# Designing a minibinder against a C39 family peptidase

## The target and its site

The target is a peptidase C39 family protein from Chloroflexota, possibly a single domain of it.

Target sequence: MPTWLPVPHLKQLADGYCLPACVQMVLAFWGIKQGQTEIARQLQTIPGAGTPGSRLRLLASSTLNVTYQEAELVDLQAALAAGVPPIVLVHTAELPYWQMSFAHAVVLVGLDAETAVLHDPAWDTAAVRVPLSDFLLAWDEMVNLCALIQKK

Starting design, a 93-residue minibinder: DDDDAPRSVTVRIDVDGVSAEAEQRLRRTRRAPRAVELIEARDDDGEVTLIVLARLNRRDRTVDVNVILIRGGEFRSYRKTSEYDPDNRVEVR

The target's site is largely helical. Its L73, V74, L132, L136 and L137, with nearby L111 and A113, offer hydrophobic surface, while E72, E94, D140 and E141 supply negative charge. The binder faces it with several strands and a loop.

Nothing here has been assayed: all structures and effects on binding are computed predictions. Each trial makes replacements in the incumbent, the best design so far, and is compared with it.

## Trial 1. Positions 30, 34 and 51

We check R to Y at position 30, R to H at position 34 and I to M at position 51 in silico, and the set looks like a large downgrade. In the incumbent, loop residue R30 touches the target's H91, S101 and E141. R34 on strand 4 forms a salt bridge with the target's D140, and I51 on strand 5 rests against its L132.

The variant has no reliable pose, so its contacts cannot be read. Removing positive charge beside acidic residues is a plausible cause, and the incumbent stays.

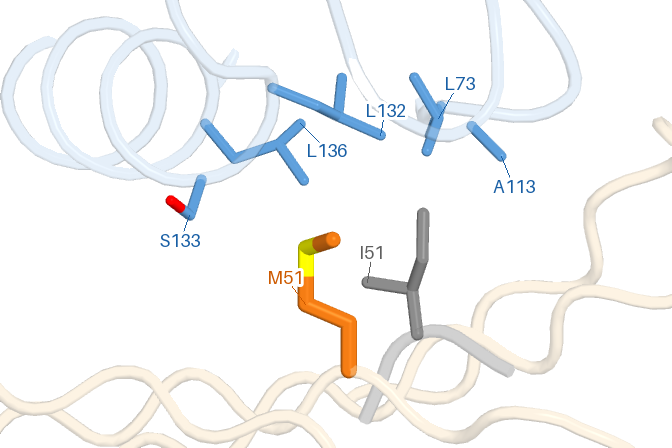
I to M at position 51 near the target's L73, L132 and L136, with the old side chain gray, the new one orange and target residues blue. These views use one predicted model apiece and draw its polar contacts as dashes; the text goes by what most predictions agree on, which may be fewer bonds.

## Trial 2. Positions 30, 51 and 75

If R to K at position 30, I to F at position 51 and F to T at position 75 are engineered in, the target is predicted to find a roughly unchanged partner. The binder's K30 holds no steady contact, but the larger F51 reaches beyond the target's L132 to S133 and L136. On strand 7, F75 lies against the target's L73, V74, Q77 and L111; T75 gives up L111 and adds a hydrogen bond to Q77.

The pose shifts, and gains may offset losses. Nothing is carried forward.

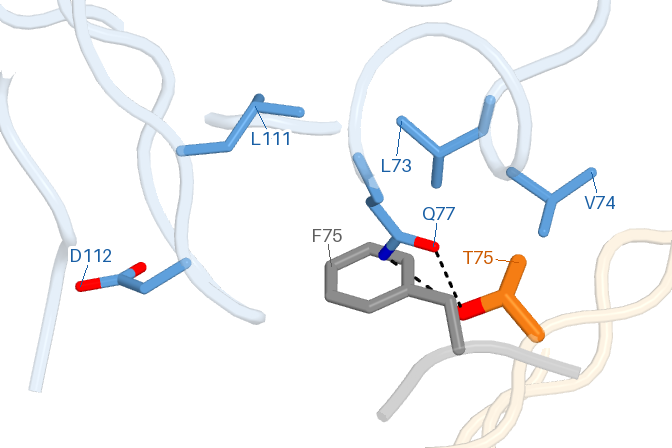
F to T at position 75, with the target's L73, V74, Q77 and L111.

## Trial 3. Positions 70, 77 and 79

With I to M at position 70, S to L at position 77 and R to L at position 79, predicted affinity falls sharply. In the incumbent, I70 on strand 6 meets the target's A113. On strand 7, S77 touches the target's V74 and R79 pairs with its E72.

The model cannot place the variant confidently. Crowding by leucine at 77 or the lost charge at 79 could be responsible, and we keep the incumbent.

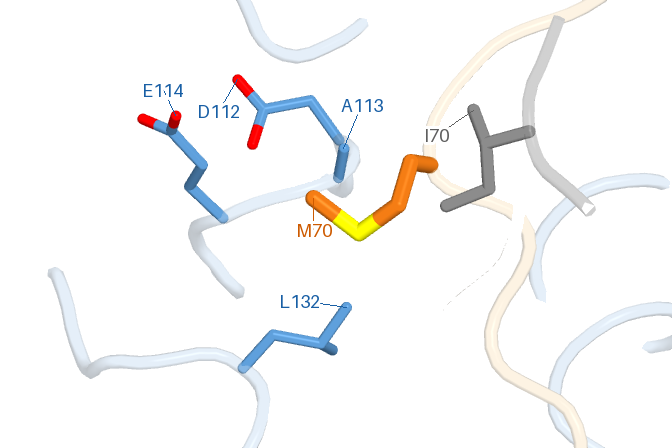
I to M at position 70 near the target's A113 and L132, with the variant laid onto the earlier pose.

## Trial 4. Positions 31, 66 and 77

If R to K at position 31, N to R at position 66 and S to W at position 77 are introduced, binding is predicted to weaken greatly. The incumbent's loop residue R31 pairs with the target's D140 and lies against E141, while N66 on strand 6 only grazes the target's E72.

Again no dependable pose emerges, and the incumbent stands. Both trials that enlarge the binder's S77 fare badly, suggesting little room beside the target's V74, though neither isolates that replacement.

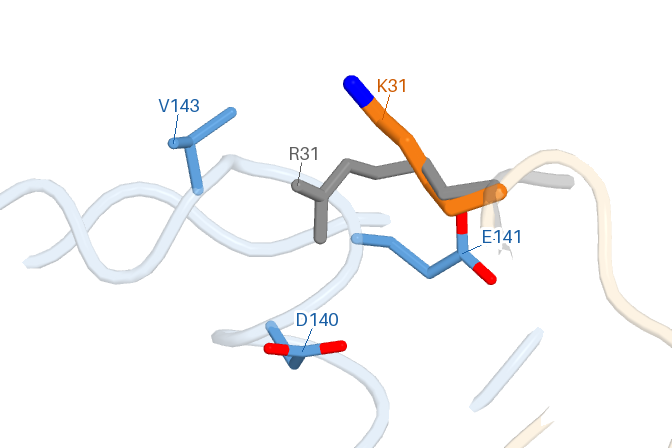
R to K at position 31 near the target's D140 and E141, with the variant laid onto the earlier pose.

## Trial 5. Positions 8, 38 and 75

Our model suggests that S to E at position 8, L to I at position 38 and F to W at position 75 greatly enhance recognition of the target. Position 8, on strand 1, has no steady target contact before or after. On strand 4, L38 touches the target's E114, whereas I38 meets L132, a more natural partner for a hydrocarbon side chain. The binder's W75 keeps the target's L73, Q77 and L111, and trades V74 for D112.

Tryptophan's broad ring, with its polar NH, may suit this partly polar patch, but the credit belongs to the set. This variant becomes the incumbent.

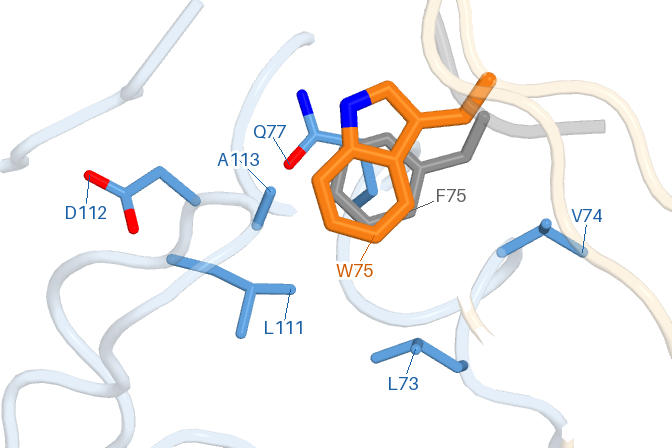
F to W at position 75, with the target's L73, Q77, L111 and D112.

## Trial 6. Positions 27, 30 and 38

Checked in silico, R to L at position 27, R to K at position 30 and I to V at position 38 look like a downgrade. In this incumbent, R27 on strand 3 forms a salt bridge with the target's E94; L27 cannot, and merely brushes L137. The binder's R30 hydrogen-bonds to the target's H91 and pairs with E141, whereas K30 has only a backbone hydrogen bond to E141. The shorter V38 loses the target's L132.

Each position gives something up, so any could contribute. The incumbent stays.

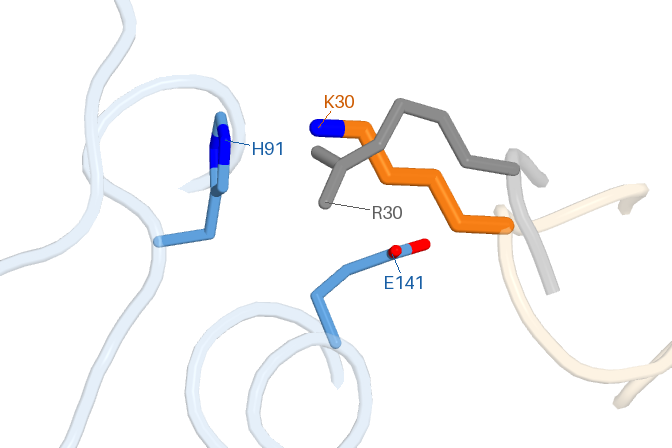
R to K at position 30, with the target's H91 and E141.

## Trial 7. Position 75

If W to R at position 75 is engineered in, the target is expected to find a far looser partner. The ring's packing against the target's L73, Q77, L111 and D112 gives way to no trustworthy pose at all.

This replacement stands alone, so the effect is its own. Despite the target's acidic D112 nearby, a flexible, charged side chain seems ill suited to a patch that accommodates F, W and, in trial 2, the small neutral T. We keep W75.

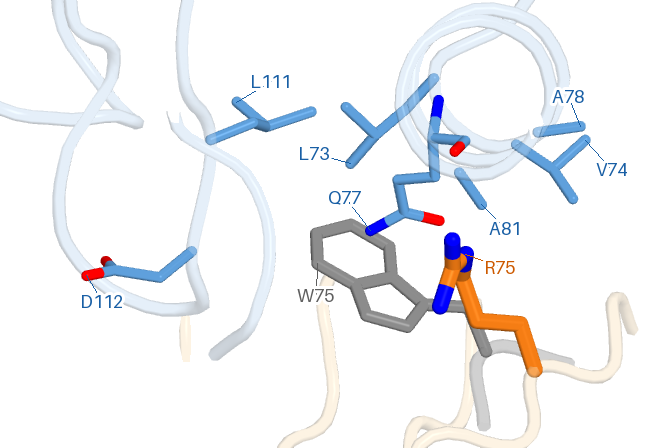
W to R at position 75, with the target's L73, Q77, L111 and D112.

## Trial 8. Position 68

With I to V at position 68, predicted affinity rises. On strand 6, I68 touches the target's L73 and V74, while V68, one carbon smaller, touches just V74.

The contacts alone do not explain the gain; perhaps the smaller branched side chain lets the strand settle more comfortably against the helix. V68 is carried forward.

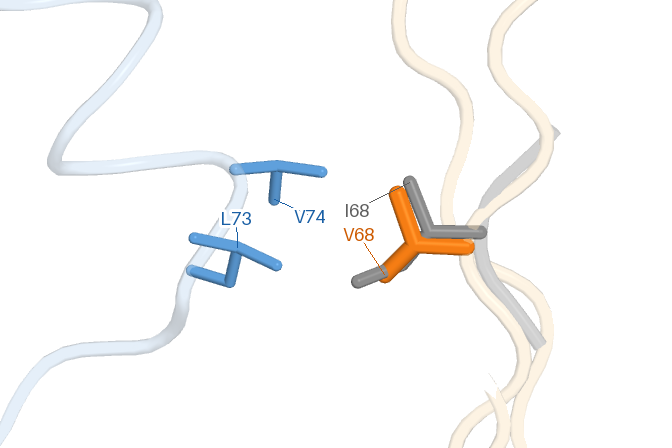
I to V at position 68, with the target's L73 and V74.

## Trial 9. Positions 32, 66 and 84

If A to G at position 32, N to R at position 66 and Y to L at position 84 are introduced, modelled binding improves. Loop positions 32 and 84 hold no steady target contact in either form. The binder's R66 forms a salt bridge with the target's E72, which N66 hardly reaches, while the binder's R79 loses its own bridge to E72.

The new pairing may be better placed, but the loop replacements could also matter, and R66 was part of the poor variant in trial 4. All three enter the incumbent.

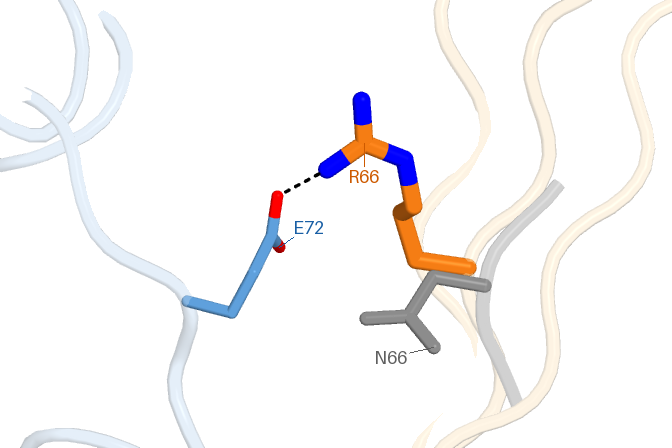
N to R at position 66, with the target's E72.

## Trial 10. Positions 5, 68 and 82

Our model suggests that A to V at position 5, V to T at position 68 and S to A at position 82 scarcely affect recognition. Position 5, in a loop, and position 82, on strand 7, make no lasting target contact. The incumbent's V68 now touches the target's L73 and V74; T68 retains L73.

Threonine has nearly valine's shape, so size may matter more here than strict hydrophobicity. The incumbent is unchanged.

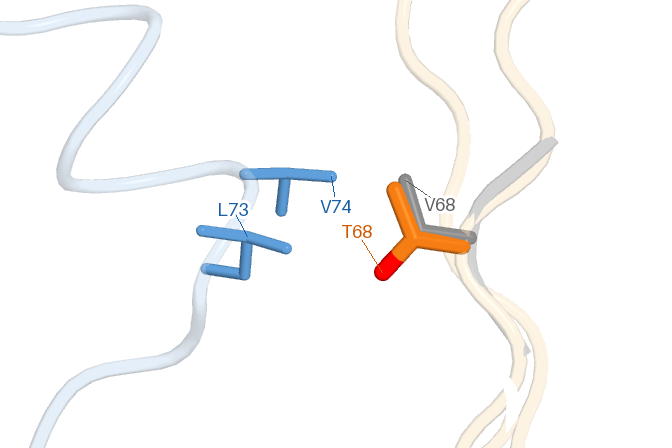
V to T at position 68, with the target's L73 and V74.

## Trial 11. Position 60

Checked in silico, D to R at position 60 looks like a wash. Neither side chain at this loop position engages the target. Positive charge without an acidic partner in reach appears to offer little, and D60 remains.

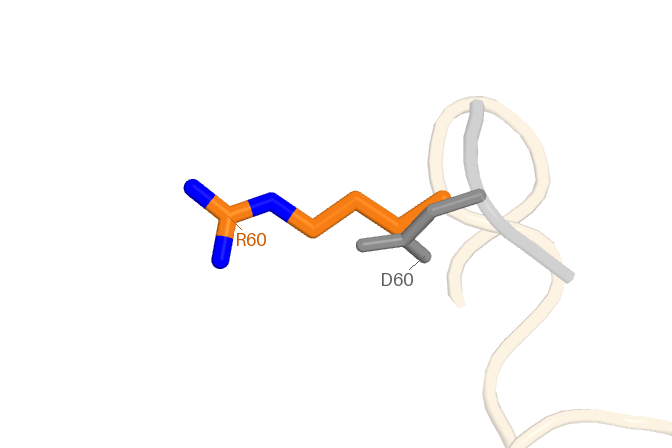
D to R at position 60, with no target residue close enough to be drawn.

## Trial 12. Positions 31, 36 and 38

If R to A at position 31, V to A at position 36 and I to V at position 38 are engineered in, the target is predicted to find a much looser partner. The incumbent's R31 lies against the target's E141 and V143, and V36 on strand 4 against S133, L136 and L137. Both alanines barely reach the target, and V38 moves from its L132 to S133 and L137.

The pose shifts, and the binder's R27 loses the target's E94. Shrinking these side chains together probably removes packing that holds the binder in place. We keep the incumbent.

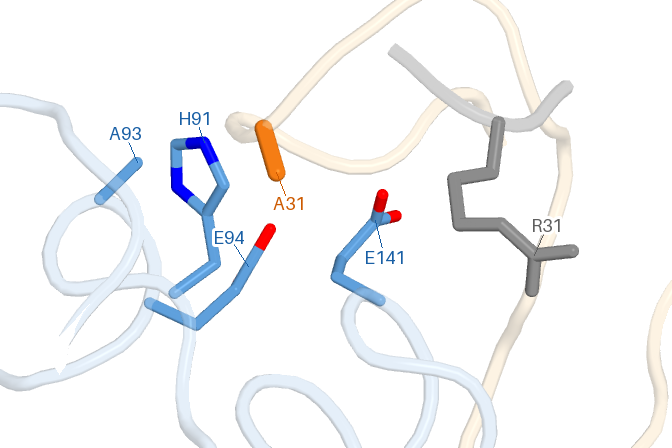
R to A at position 31 near the target's H91 and E141, with the old binder laid onto the new pose.

## Trial 13. Positions 27, 30 and 68

With R to L at position 27, R to Y at position 30 and V to L at position 68, computed affinity falls steeply. The binder's L27 again forfeits the bridge to the target's E94. Y30 still touches the target's E141, but without a salt bridge, and loses H91. L68 keeps only the target's L73.

Lost charge pairs are a likely cause, and leucine may also be too bulky at 68. The incumbent stands.

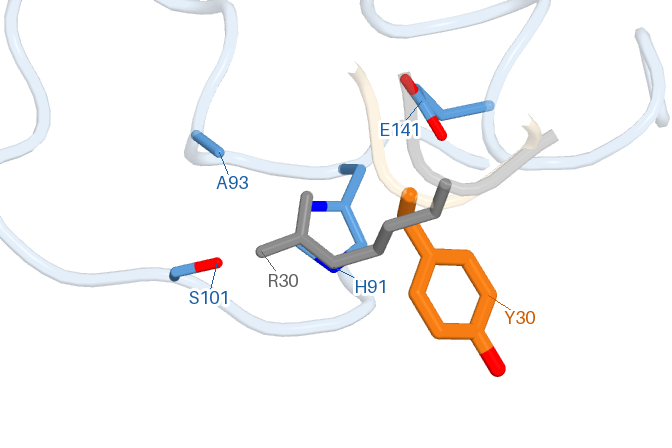
R to Y at position 30, with the target's H91 and E141.

## Trial 14. Positions 31, 51 and 77

If R to L at position 31, I to V at position 51 and S to A at position 77 are introduced, binding is expected to stay about the same. Like arginine, L31 lies against the target's E141 and V143, suggesting that this position now contributes through packing more than charge. V51 keeps the target's L73 but loses L132, and the small A77 still meets the target's V74. None is adopted.

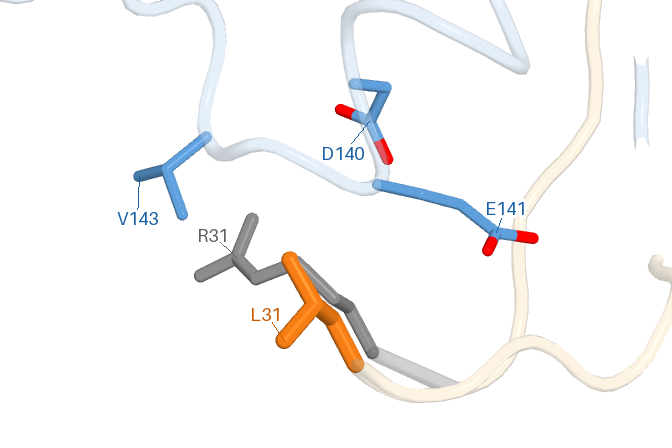
R to L at position 31, with the target's E141 and V143.

## Trial 15. Positions 31, 55 and 76

Our model suggests that R to E at position 31, R to I at position 55 and R to K at position 76 hinder recognition. The binder's E31 loses the target's V143 and puts negative charge against E141. On strand 5, R55 forms a salt bridge with the target's D140, which I55 only skims. Position 76, on strand 7, grazes the target's V74 either way.

The binder's R66 leaves the target's E72 for D140 and N144, apparently without making up the loss. The incumbent stays.

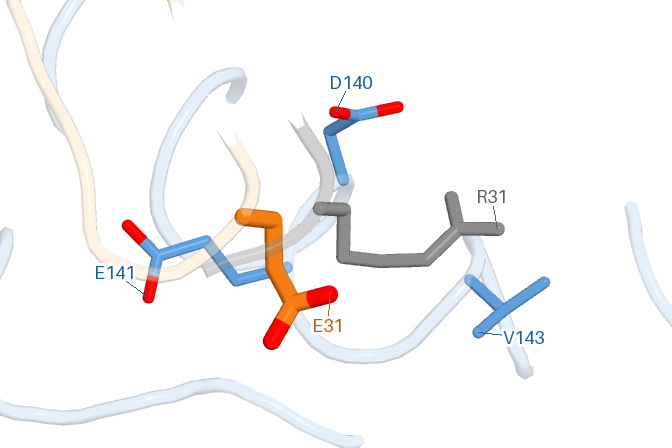
R to E at position 31, with the target's D140, E141 and V143.

## Trial 16. Positions 36, 55 and 79

Checked in silico, V to I at position 36, R to E at position 55 and R to Y at position 79 look like a large downgrade. I36 keeps valine's contacts with the target's S133, L136 and L137, and Y79 loses only a faint touch on the target's E72. E55, however, turns the salt bridge with the target's D140 into a meeting of like charges.

Repulsion is the likeliest explanation, though it is not isolated. The incumbent is retained.

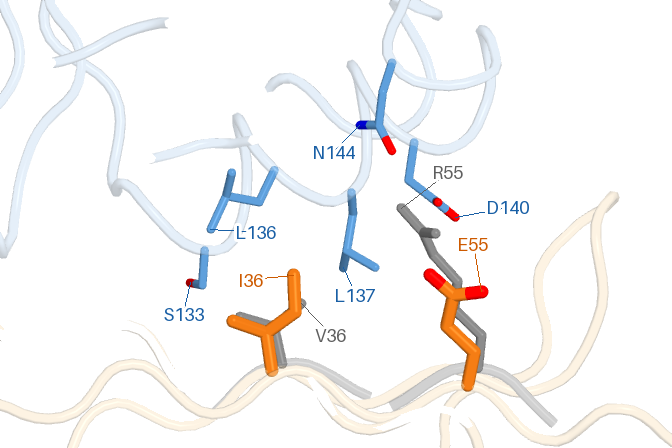
V to I at position 36 and R to E at position 55, with the target's S133, L136, L137 and D140.

## The best design

The best design comes from trial 9 and carries E8, G32, I38, R66, V68, W75 and L84. It is predicted to bind far better than the start, with a confidently modelled interface.

Final sequence: DDDDAPREVTVRIDVDGVSAEAEQRLRRTRRGPRAVEIIEARDDDGEVTLIVLARLNRRDRTVDVRVVLIRGGEWRSYRKTSELDPDNRVEVR

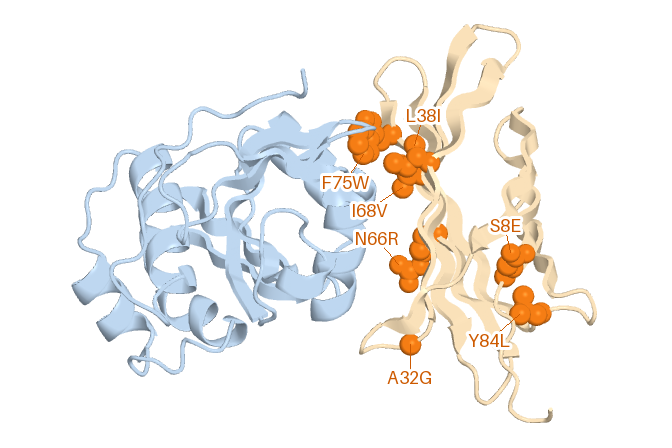
The final complex, with the target pale blue, the binder pale orange and side chains that differ from the start as orange spheres.

## What this target wants

The predictions favor a hydrophobic center flanked by arginines. The binder's V36, I38 and I51 cover the target's L132, L136 and L137, its I70 meets A113, and its W75 spans the patch around the target's L73 and L111. Binder position 68 seems to prefer a compact branched side chain, 77 a small one, and 31 enough bulk to reach the target's V143.

Around this center, the binder's R27 pairs with the target's E94, R30 with E141, R34 and R55 with D140, and R66 with E72. These preferences are mostly inferred from grouped replacements; only valine over isoleucine at 68 and tryptophan over arginine at 75 are established in isolation.

The predictions argue against arginine at binder position 75, bulk at 77, shrinking 31, 36 and 38 together, and stripping out the paired arginines. They also disfavor acidic side chains facing the target's D140 and E141.